The target is the protein with UniProt accession F1RD40.

Target sequence, which may cover a single domain: FNISVQSGYEAISQELCVVTCLKDLTSVVDIKTSSRPAMIGSLTDGSTETFWESGDEDKNKTKSITISCVKGINASYVSVHVDNSRDIGNKVTSMIFLCGKAVEDLCRIKQIDLDSRHMGWVTSELPGGDHHVIKIELKGPENTLRVRQVKVLGWKEGESIKIAGQISASVAQQKNCEA

Starting antibody Fv, with each chain numbered sequentially: VH: QVQLVQSGAEVKKPGASVKVSCKASGYTFTSYDIHWVRQATGQGLEWMGFMNPYSGDTYYAQKFQGRVTMTRNTSISTAYMELSSLRSEDTAVYYCARQGIDYPYFDYWGQGTTVTVSS VL: QSVLTQPPSVSAAPGQKVTISCSGSSSNIGDKWVHWYQQLPGTAPKLLIYDNNKRPSGIPDRFSGSKSGTSATLGITGLQTGDEADYYCGTYDGSLSRGVVFGGGTKLTVL

Backbone model:
């Protein structure tokens, strides 16, 4: 706020800074796997005790998870849970994140390499803009691999803004996670 | 548009080999696996295997192991299927088909190549 | 002798609805996505339905697909004479290294 307006404000006239929270959008996106689609439910059931294991249809091929968003869904992060300490014969040691407008037109965002004992979430921030498809290419030393959860975090256009529970220094800040 | 154009009909004697070509256009040839499927007259579809045009890696149906070879020439966007030691039961229409980008369904097919094996 | 079982033929009048079944097992339909192909007389197969129930661009919505357990169904409403064709289900079979498998095909006649 400018010095010229600072002396003219009353406490009631101060604009509140709106802080928005990312939402779990996983239930409103379409998820496709490169193999064994009957196990997709294990990726979205909220449990790290279940898993999707790749199948025969992508043996000797790139394994992947593809997420498609309808208009109005703005994905900001994608997170993948793997457990190489339990999944000894089914490890994931590399993830390549891609996004774009269509599955035929994807651009690589980043690659994240995992050590052979990694257990937990692997998260990629997604670039801003008009993308509808997110793809995660998965690599490991074995012919099959396991993923235990996927989450998509972001916001829906037209949804309510939530204010953070604390305002300090009299000025709230707007975060780049809602319209 | 995506198009797969196959070589012409072949007539062969038992014991010979046949090599069918499949020229791809309208897409990035190396990004999609090519499968081969055959169909005897009045009968159903029979999958033979696939070839990855980027790496040249192949996977053959067990029935055709040892008799089939699938190759490509990436500079002319062309896939090949060669079937050796032909028998009369190999008489069929042979199709190349492009796999979908993430899963083995076949979104574009060649026009087919008739191979007749007769003595 | 096909891994996937389809009725050999079905028929219905123009404007009517028909369904074509495809029965498999836990190693194929039960575990994998199912696809449908239309083969018009004298032509190559054409993708009609993929991933159980999705239509590629250019396929009208009177064609539909569904899956329950180890069986899949192709539905065709508003039958037209141009729908006379052979219809094949296809999927992947994870047992014994079979790979891609097809049903025996169903001939649709529009009377």
């Amino acid at each position: 706020f400018n010095i010229s307006v600072q002396s003219g404000y009353e406490a009631i006239s101060q604009e509140l800074c709106v802080v928005t929270c990312l939402k779990d959008l996983t239930s409103v996106v379409d998820i496709k796997t490169s193999s064994r689609p009957a196990m997709i439910g294990s990726l979205t059931d909220g449990s790290t005790e279940t898993f999707w294991e790749s199948g025969d249809e992508d043996k000797n091929k790139t394994k992947s998870i593809t997420i498609s968003c309808v208009k109005g869904i703005n994905a900001s992060y994608v997170s993948v849970h793997v457990d190489n300490s339990r999944d000894i014969g089914n490890k994931v040691t590399s993830m390549i994140f891609l996004c774009g407008k269509a599955v035929e037109d994807l651009c690589r965002i980043k690659q994240i390499d995992l050590d052979s004992r990694h257990m937990g979430w692997v998260t990629s921030e997604l670039p801003g803009g008009d993308h509808h498809v997110i793809k995660i290419e998965l690599k490991g030393p074995e012919n099959t691999l396991r993923v235990r959860q996927v989450k998509v975090l972001g916001w829906k256009e037209g949804e309510s803004i939530k204010i953070a529970g604390q305002i300090s220094a009299s000025v709230a800040q707007q975060k780049n996670c809602e319209a | 548009q995506v198009q797969l154009v196959q070589s012409g009909a072949e007539v062969k004697k038992p014991g010979a080999s046949v090599k069918v070509s499949c020229k791809a256009s309208g897409y990035t040839f190396t990004s999609y696996d090519i499968h081969w499927v055959r169909q005897a007259t009045g009968q159903g579809l029979e999958w033979m295997g696939f070839m990855n045009p980027y790496s040249g890696d192949t996977y053959y149906a067990q029935k055709f192991q040892g008799r089939v070879t699938m190759t490509r020439n990436t500079s002319i966007s062309t896939a090949y299927m060669e079937l050796s030691s032909l028998r009369s039961e190999d008489t069929a229409v042979y199709y190349c088909a492009r796999q979908g980008i993430d899963y083995p369904y076949f979104d574009y097919w060649g026009q087919g190549t008739t191979v007749t094996v007769s003595s | 002798q096909s891994v996937l079982t389809q009725p050999p033929s079905v028929s219905a009048a123009p404007g009517q609805k028909v369904t074509i079944s495809c029965s498999g097992s836990s190693s194929n339909i039960g575990d994998k996505w199912v696809h449908w192909y239309q083969q018009l007389p004298g032509t190559a197969p054409k993708l009609l339905i993929y991933d159980n129930n999705k239509r590629p661009s250019g396929i009208p919505d009177r064609f539909s697909g569904s899956k329950s357990g180890t069986s899949a169904t192709l539905g065709i409403t508003g039958l037209q004479t141009g729908d006379e064709a052979d219809y094949y289900c296809g999927t992947y079979d994870g047992s014994l290294s079979r790979g891609v498998v097809f049903g025996g095909g169903t001939k649709l006649t529009v009377l």

All structures and outcomes below are computed rather than measured, so they are plausible predictions that remain untested.

The first candidate carries light-chain G94K, and predicted affinity decreases sharply. In the parent, this CDR-L3 glycine only grazes target D56, and with lysine the antibody has no reliable placement on the target. A positive charge beside an aspartate looks attractive, but the position may lack room for so long a side chain. The starting design remains the parent.

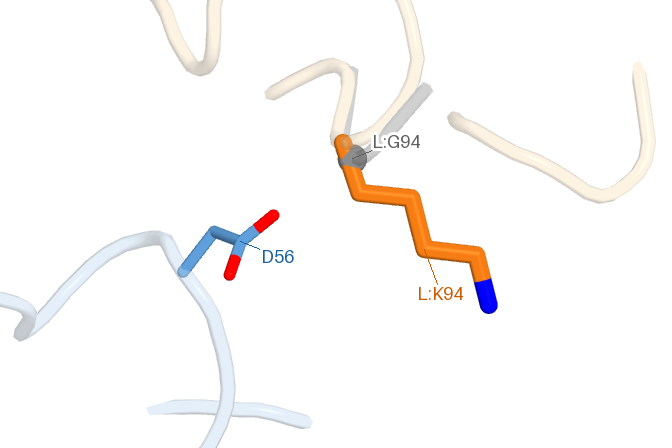
Light-chain G94K beside target D56, with the old side chain in gray, the new one in orange and the target in blue. The close-ups each come from a single predicted structure, whose polar contacts are dashed; the description keeps to bonds found in a majority of the models.

Light-chain R98H increases predicted affinity. The arginine, also in CDR-L3, has no lasting contact with the target, whereas histidine rests against target D56 and hydrogen-bonds to it. A compact ring probably settles here more readily than a long, flexible chain. Elsewhere, heavy-chain D102 moves its salt bridge from target K135 to target K32. This candidate becomes the parent.

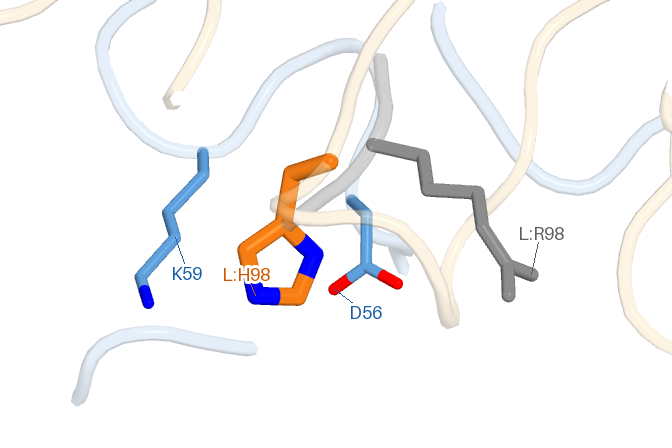
Light-chain R98H with target D56 and K59, the parent superimposed on the new pose.

With light-chain W33F, predicted affinity decreases steeply. This framework tryptophan lies against target K32, P37 and I40, and the phenylalanine variant yields no dependable pose. Aromatic character alone seems insufficient, perhaps because phenylalanine offers neither the breadth of the indole nor a polar group.

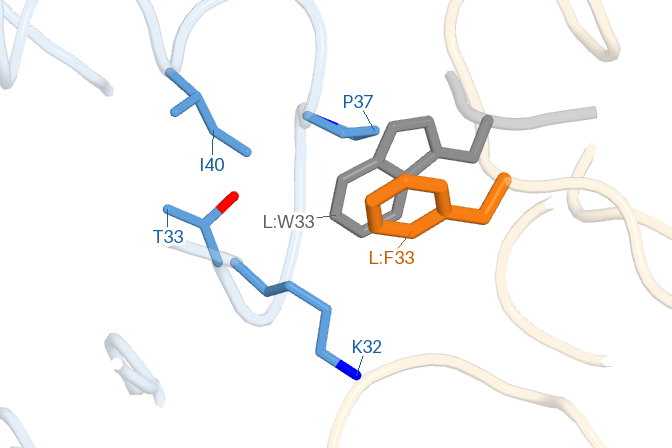
Light-chain W33F with target K32, T33, P37 and I40.

At the same position, light-chain W33Y increases predicted affinity and is carried forward. Tyrosine keeps the packing against target K32 and P37, gives up I40, and adds a hydrogen bond to the backbone of target T33. Light-chain D51 also gains packing against target K32, while heavy-chain Y103 loses its contact with target P37. Since tyrosine differs from phenylalanine only by a hydroxyl, the backbone bond is the likeliest reason for their opposite outcomes.

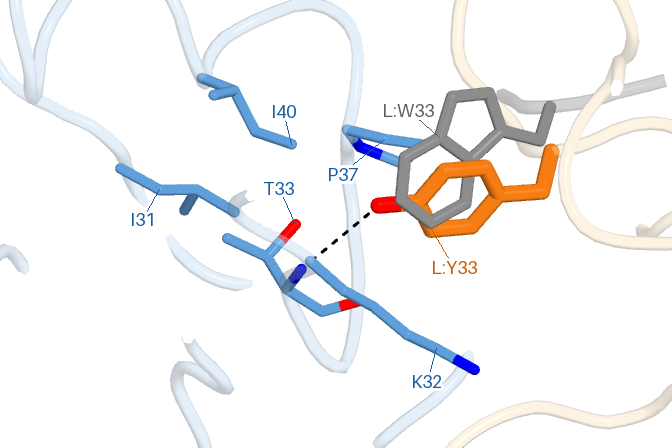
Light-chain W33Y among target I31, K32, T33, P37 and I40.

A large decrease in predicted affinity follows light-chain D31I. In the parent, this CDR-L1 aspartate lies against target R36 and forms a salt bridge with it. Isoleucine cannot pair with that charge, which may be why the complex no longer has a well-defined arrangement. The aspartate stays.

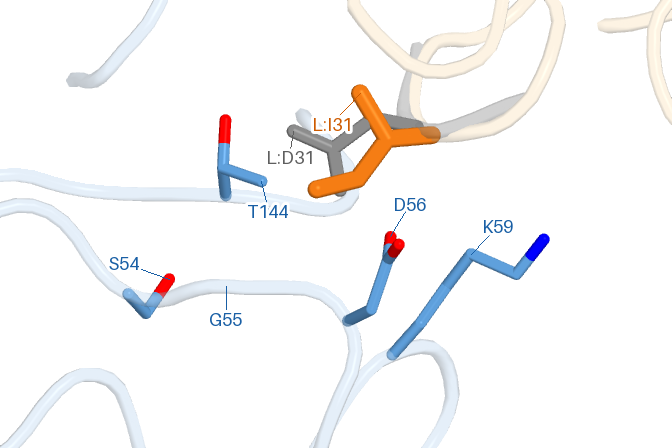
Light-chain D31I with target S54, G55, D56, K59 and T144, the parent overlaid on the new pose.

The swap light-chain D51N decreases predicted affinity markedly. The CDR-L2 aspartate both packs and forms a salt bridge with target K32, and no trustworthy pose emerges with asparagine. Because the amide is nearly the same size but neutral, the result suggests that the negative charge matters here.

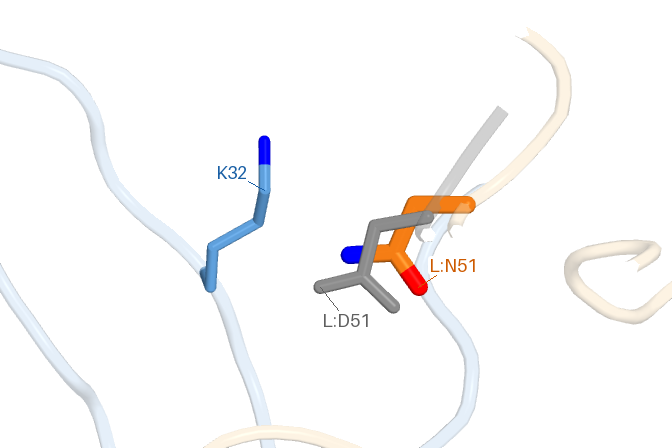
Light-chain D51N beside target K32.

For light-chain D51E, the decrease in predicted affinity is also large. Glutamate retains the charge that pairs with target K32, yet the antibody's placement again becomes uncertain. Its extra methylene may carry the carboxylate past the position that the lysine requires. Together, the two swaps imply a need for both the charge and the short reach of aspartate.

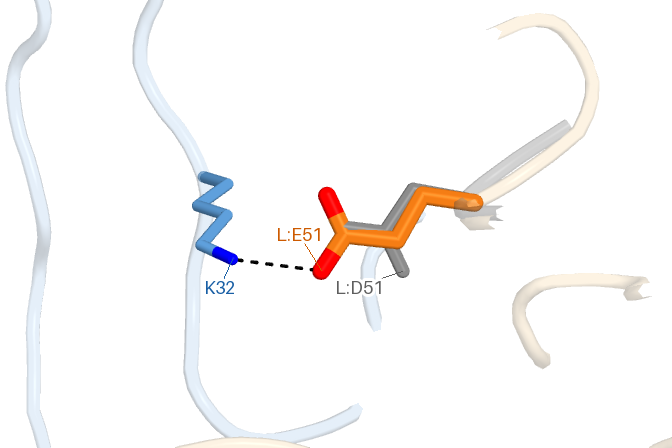
Light-chain D51E beside target K32.

Predicted affinity decreases greatly with light-chain Y33S. The antibody adopts a different pose, in which the contacts of tyrosine with target K32, T33 and P37 give way to hydrogen bonds between serine and target E142. A hydroxyl apparently helps at the original site only when a ring positions it and supplies the packing. Tyrosine is retained.

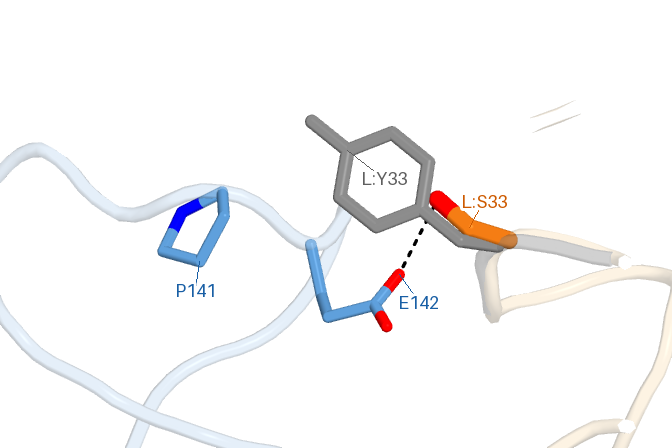
Light-chain Y33S with target P141 and E142, the parent superimposed on the new pose.

Light-chain G94S brings an increase in predicted affinity and passes into the parent. Where glycine scarcely reaches target D56, serine hydrogen-bonds to it, and the other contacts are unchanged. Unlike the lysine tried earlier, serine seems small enough to offer the aspartate a donor without disturbing the loop.

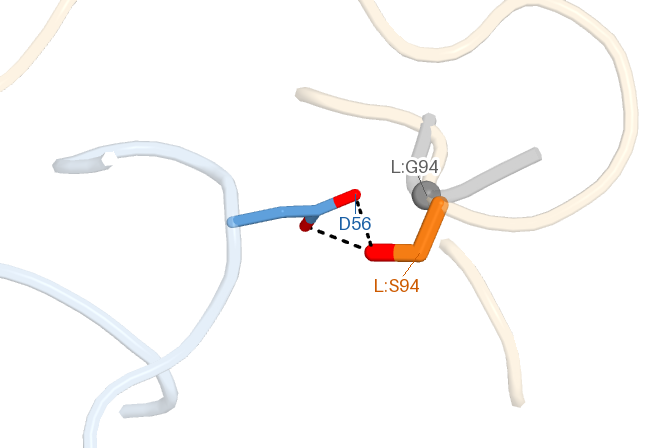
Light-chain G94S beside target D56.

The candidate bearing light-chain Y92D shows a steep decrease in predicted affinity. The parent's CDR-L3 tyrosine lies across target D56 and E57 and hydrogen-bonds to the D56 backbone, while the aspartate variant finds no settled pose. The swap removes the ring and places a negative charge near acidic residues, so both lost packing and repulsion may contribute.

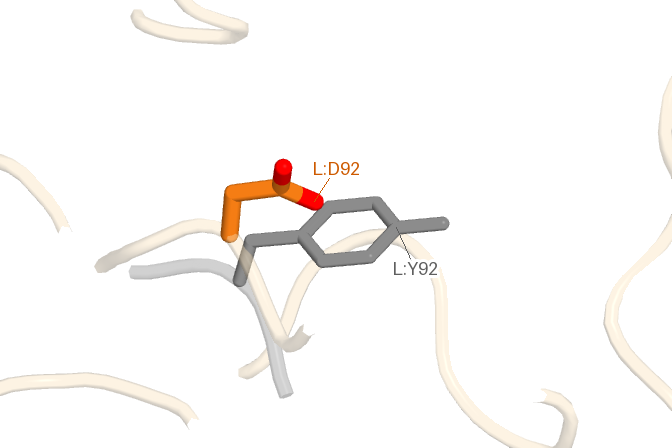
Light-chain Y92D with the parent overlaid on the new pose and no target residue near enough to draw.

Light-chain S94Y decreases predicted affinity sharply. The serine's hydrogen bond to target D56 disappears, and tyrosine only brushes that residue. A close approach of like charges, between light-chain K32 and target R36, is also lost, but any relief evidently fails to compensate. As with lysine, bulk seems poorly tolerated here, and serine stays.

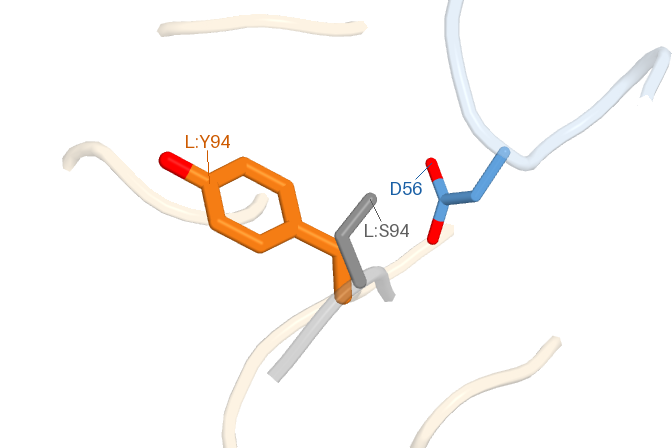
Light-chain S94Y beside target D56.

With light-chain Y92S, predicted affinity decreases. Serine loses the tyrosine's packing and its bond to the target D56 backbone, keeping only a marginal contact with target E57. The effect extends to the other chain, where heavy-chain D33, F50 and Q99 all lose hold of target K61. The ring may therefore help to seat this whole stretch of the target against both chains.

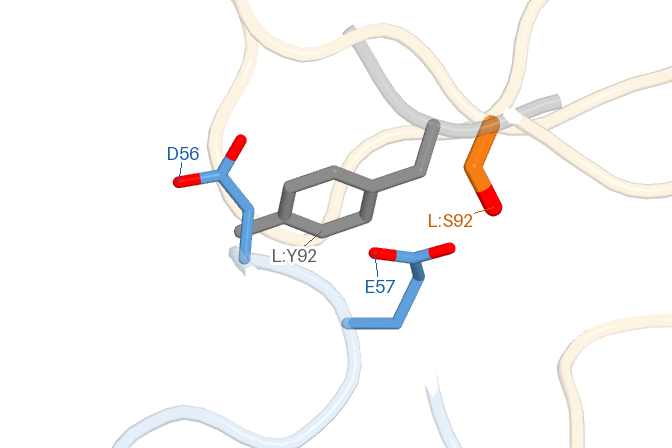
Light-chain Y92S with target D56 and E57.

Light-chain Y92W increases predicted affinity slightly, and the candidate becomes the parent. Tryptophan covers target D56 and E57 as tyrosine does, and a hydrogen bond to D56 takes the place of the earlier one to its backbone. The small gain is consistent with an exchange between similar residues, each a large ring bearing a hydrogen-bond donor.

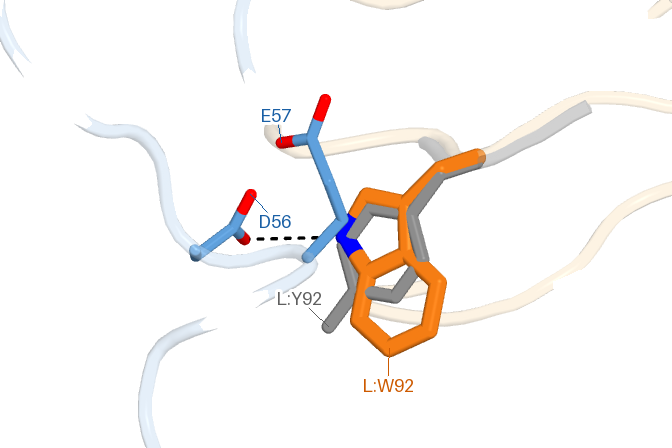
Light-chain Y92W with target D56 and E57.

Heavy-chain Q99Y causes a large decrease in predicted affinity. The CDR-H3 glutamine hydrogen-bonds to target K61, whereas tyrosine merely leans on it. Heavy-chain I101 gains a backbone hydrogen bond to target K32, and heavy-chain D102 gains contacts with target S34 and S64. However, heavy-chain Y103 loses its hydrogen bond to target E57, and light-chain D31 its packing against target R36. The ring probably deprives the lysine of a polar partner while displacing the surrounding loop.

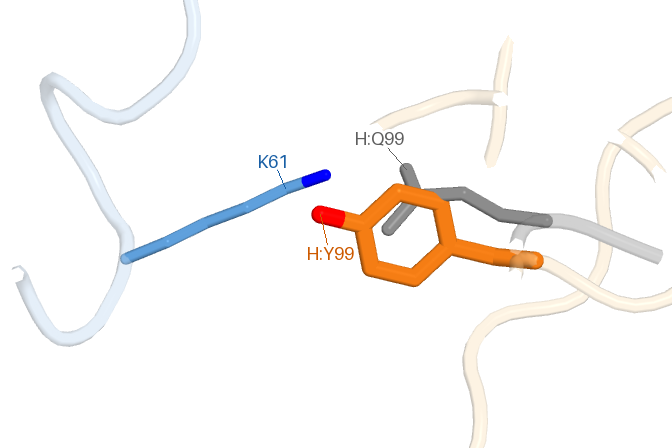
Heavy-chain Q99Y beside target K61.

The combination heavy-chain Q99E + light-chain D31I decreases predicted affinity greatly. Glutamate replaces the hydrogen bond to target K61 with salt bridges to K59 and K61, and heavy-chain D33 and F50 shift from target K61 to K59. Isoleucine gives up the salt bridge with target R36 to rest against A38, and light-chain Y33 loses its bond to the target backbone. Since D31I is damaging alone, it is the likelier cause, although this candidate cannot separate the swaps. Neither is kept.

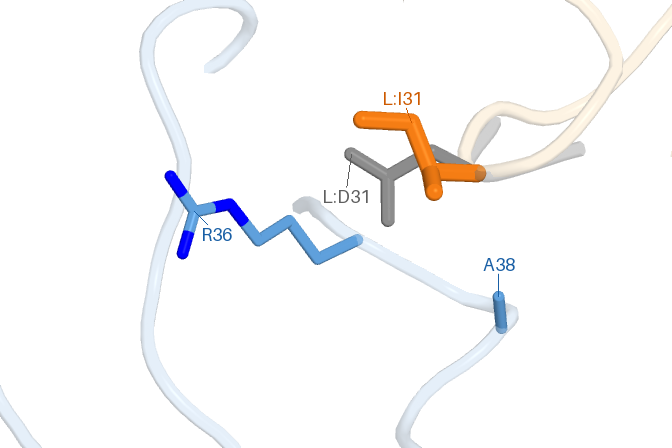
Light-chain D31I with target R36 and A38.

For heavy-chain Q99Y + D102V, predicted affinity again decreases steeply. In the parent, the glutamine bonds to target K61 and the aspartate is once more paired with target K135. Without these polar CDR-H3 residues, no convincing pose is found. Q99Y is already harmful by itself, so the separate cost of valine remains unknown.

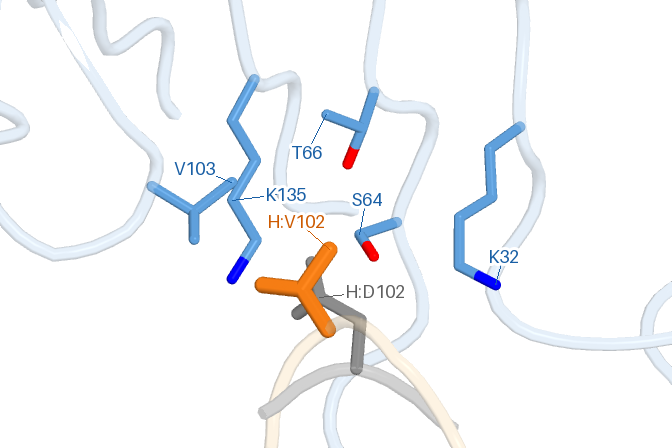
Heavy-chain D102V with target K32, S64, T66, V103 and K135.

Heavy-chain F50W + Q99E increases predicted affinity, and both swaps are kept. In CDR-H2, phenylalanine's contact with target K61 gives way to tryptophan lying against K59 and N60. Glutamate bridges target K59 and K61, where glutamine bonds only to K61. In addition, heavy-chain D33 pairs with target K59, and heavy-chain N52 and D57 hydrogen-bond to target N60. An added acid and a broader ring plausibly suit this lysine-bearing loop, but neither swap is tested alone, so the gain belongs to the pair.

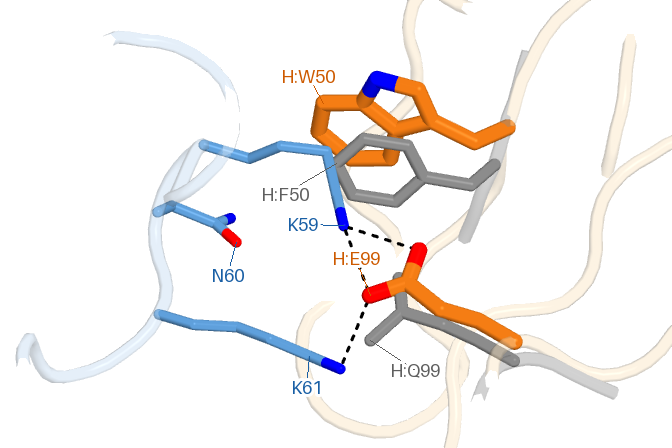
Heavy-chain F50W + Q99E with target K59, N60 and K61.

This candidate is the best of the series, with a predicted affinity far above that of the starting design. It carries heavy-chain F50W + Q99E and light-chain W33Y + Y92W + G94S + R98H.

Final sequence: VH: QVQLVQSGAEVKKPGASVKVSCKASGYTFTSYDIHWVRQATGQGLEWMGWMNPYSGDTYYAQKFQGRVTMTRNTSISTAYMELSSLRSEDTAVYYCAREGIDYPYFDYWGQGTTVTVSS VL: QSVLTQPPSVSAAPGQKVTISCSGSSSNIGDKYVHWYQQLPGTAPKLLIYDNNKRPSGIPDRFSGSKSGTSATLGITGLQTGDEADYYCGTWDSSLSHGVVFGGGTKLTVL

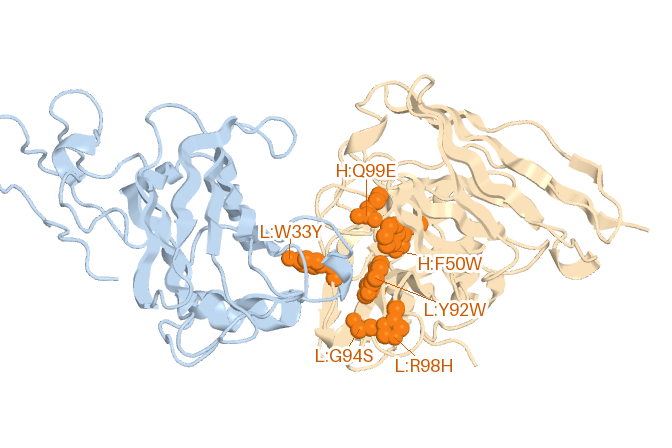
The whole final complex, with the target in pale blue, the antibody in pale orange and the side chains that differ from the start as orange spheres.

Against this target, the predictions favor acidic side chains facing its basic residues. Light-chain D31 pairs with target R36, light-chain D51 with target K32, and heavy-chain D102 with target K135. The target loop from K59 to K61 is best served by heavy-chain E99 together with W50, supported by heavy-chain D33, N52 and D57.

Around target D56 and E57, they favor rings and hydrogen-bond donors: tryptophan or tyrosine at light-chain position 92 and a small serine at 94, alongside the unchanged heavy-chain Y103 and the salt bridges of light-chain K32. Histidine is preferred to arginine at light-chain position 98, although its contact with target D56 does not persist in the final complex. Against target K32, T33 and P37, light-chain position 33 calls for an aromatic ring with a polar group, preferably tyrosine.

In the light chain, the predictions argue against bulk at position 94, a small or acidic residue at 92, phenylalanine or serine at 33, isoleucine at 31, and even conservative replacement of D51. In the heavy chain, they argue against tyrosine at position 99. Overall, this surface appears to reward side chains that match it in length and shape as well as in charge.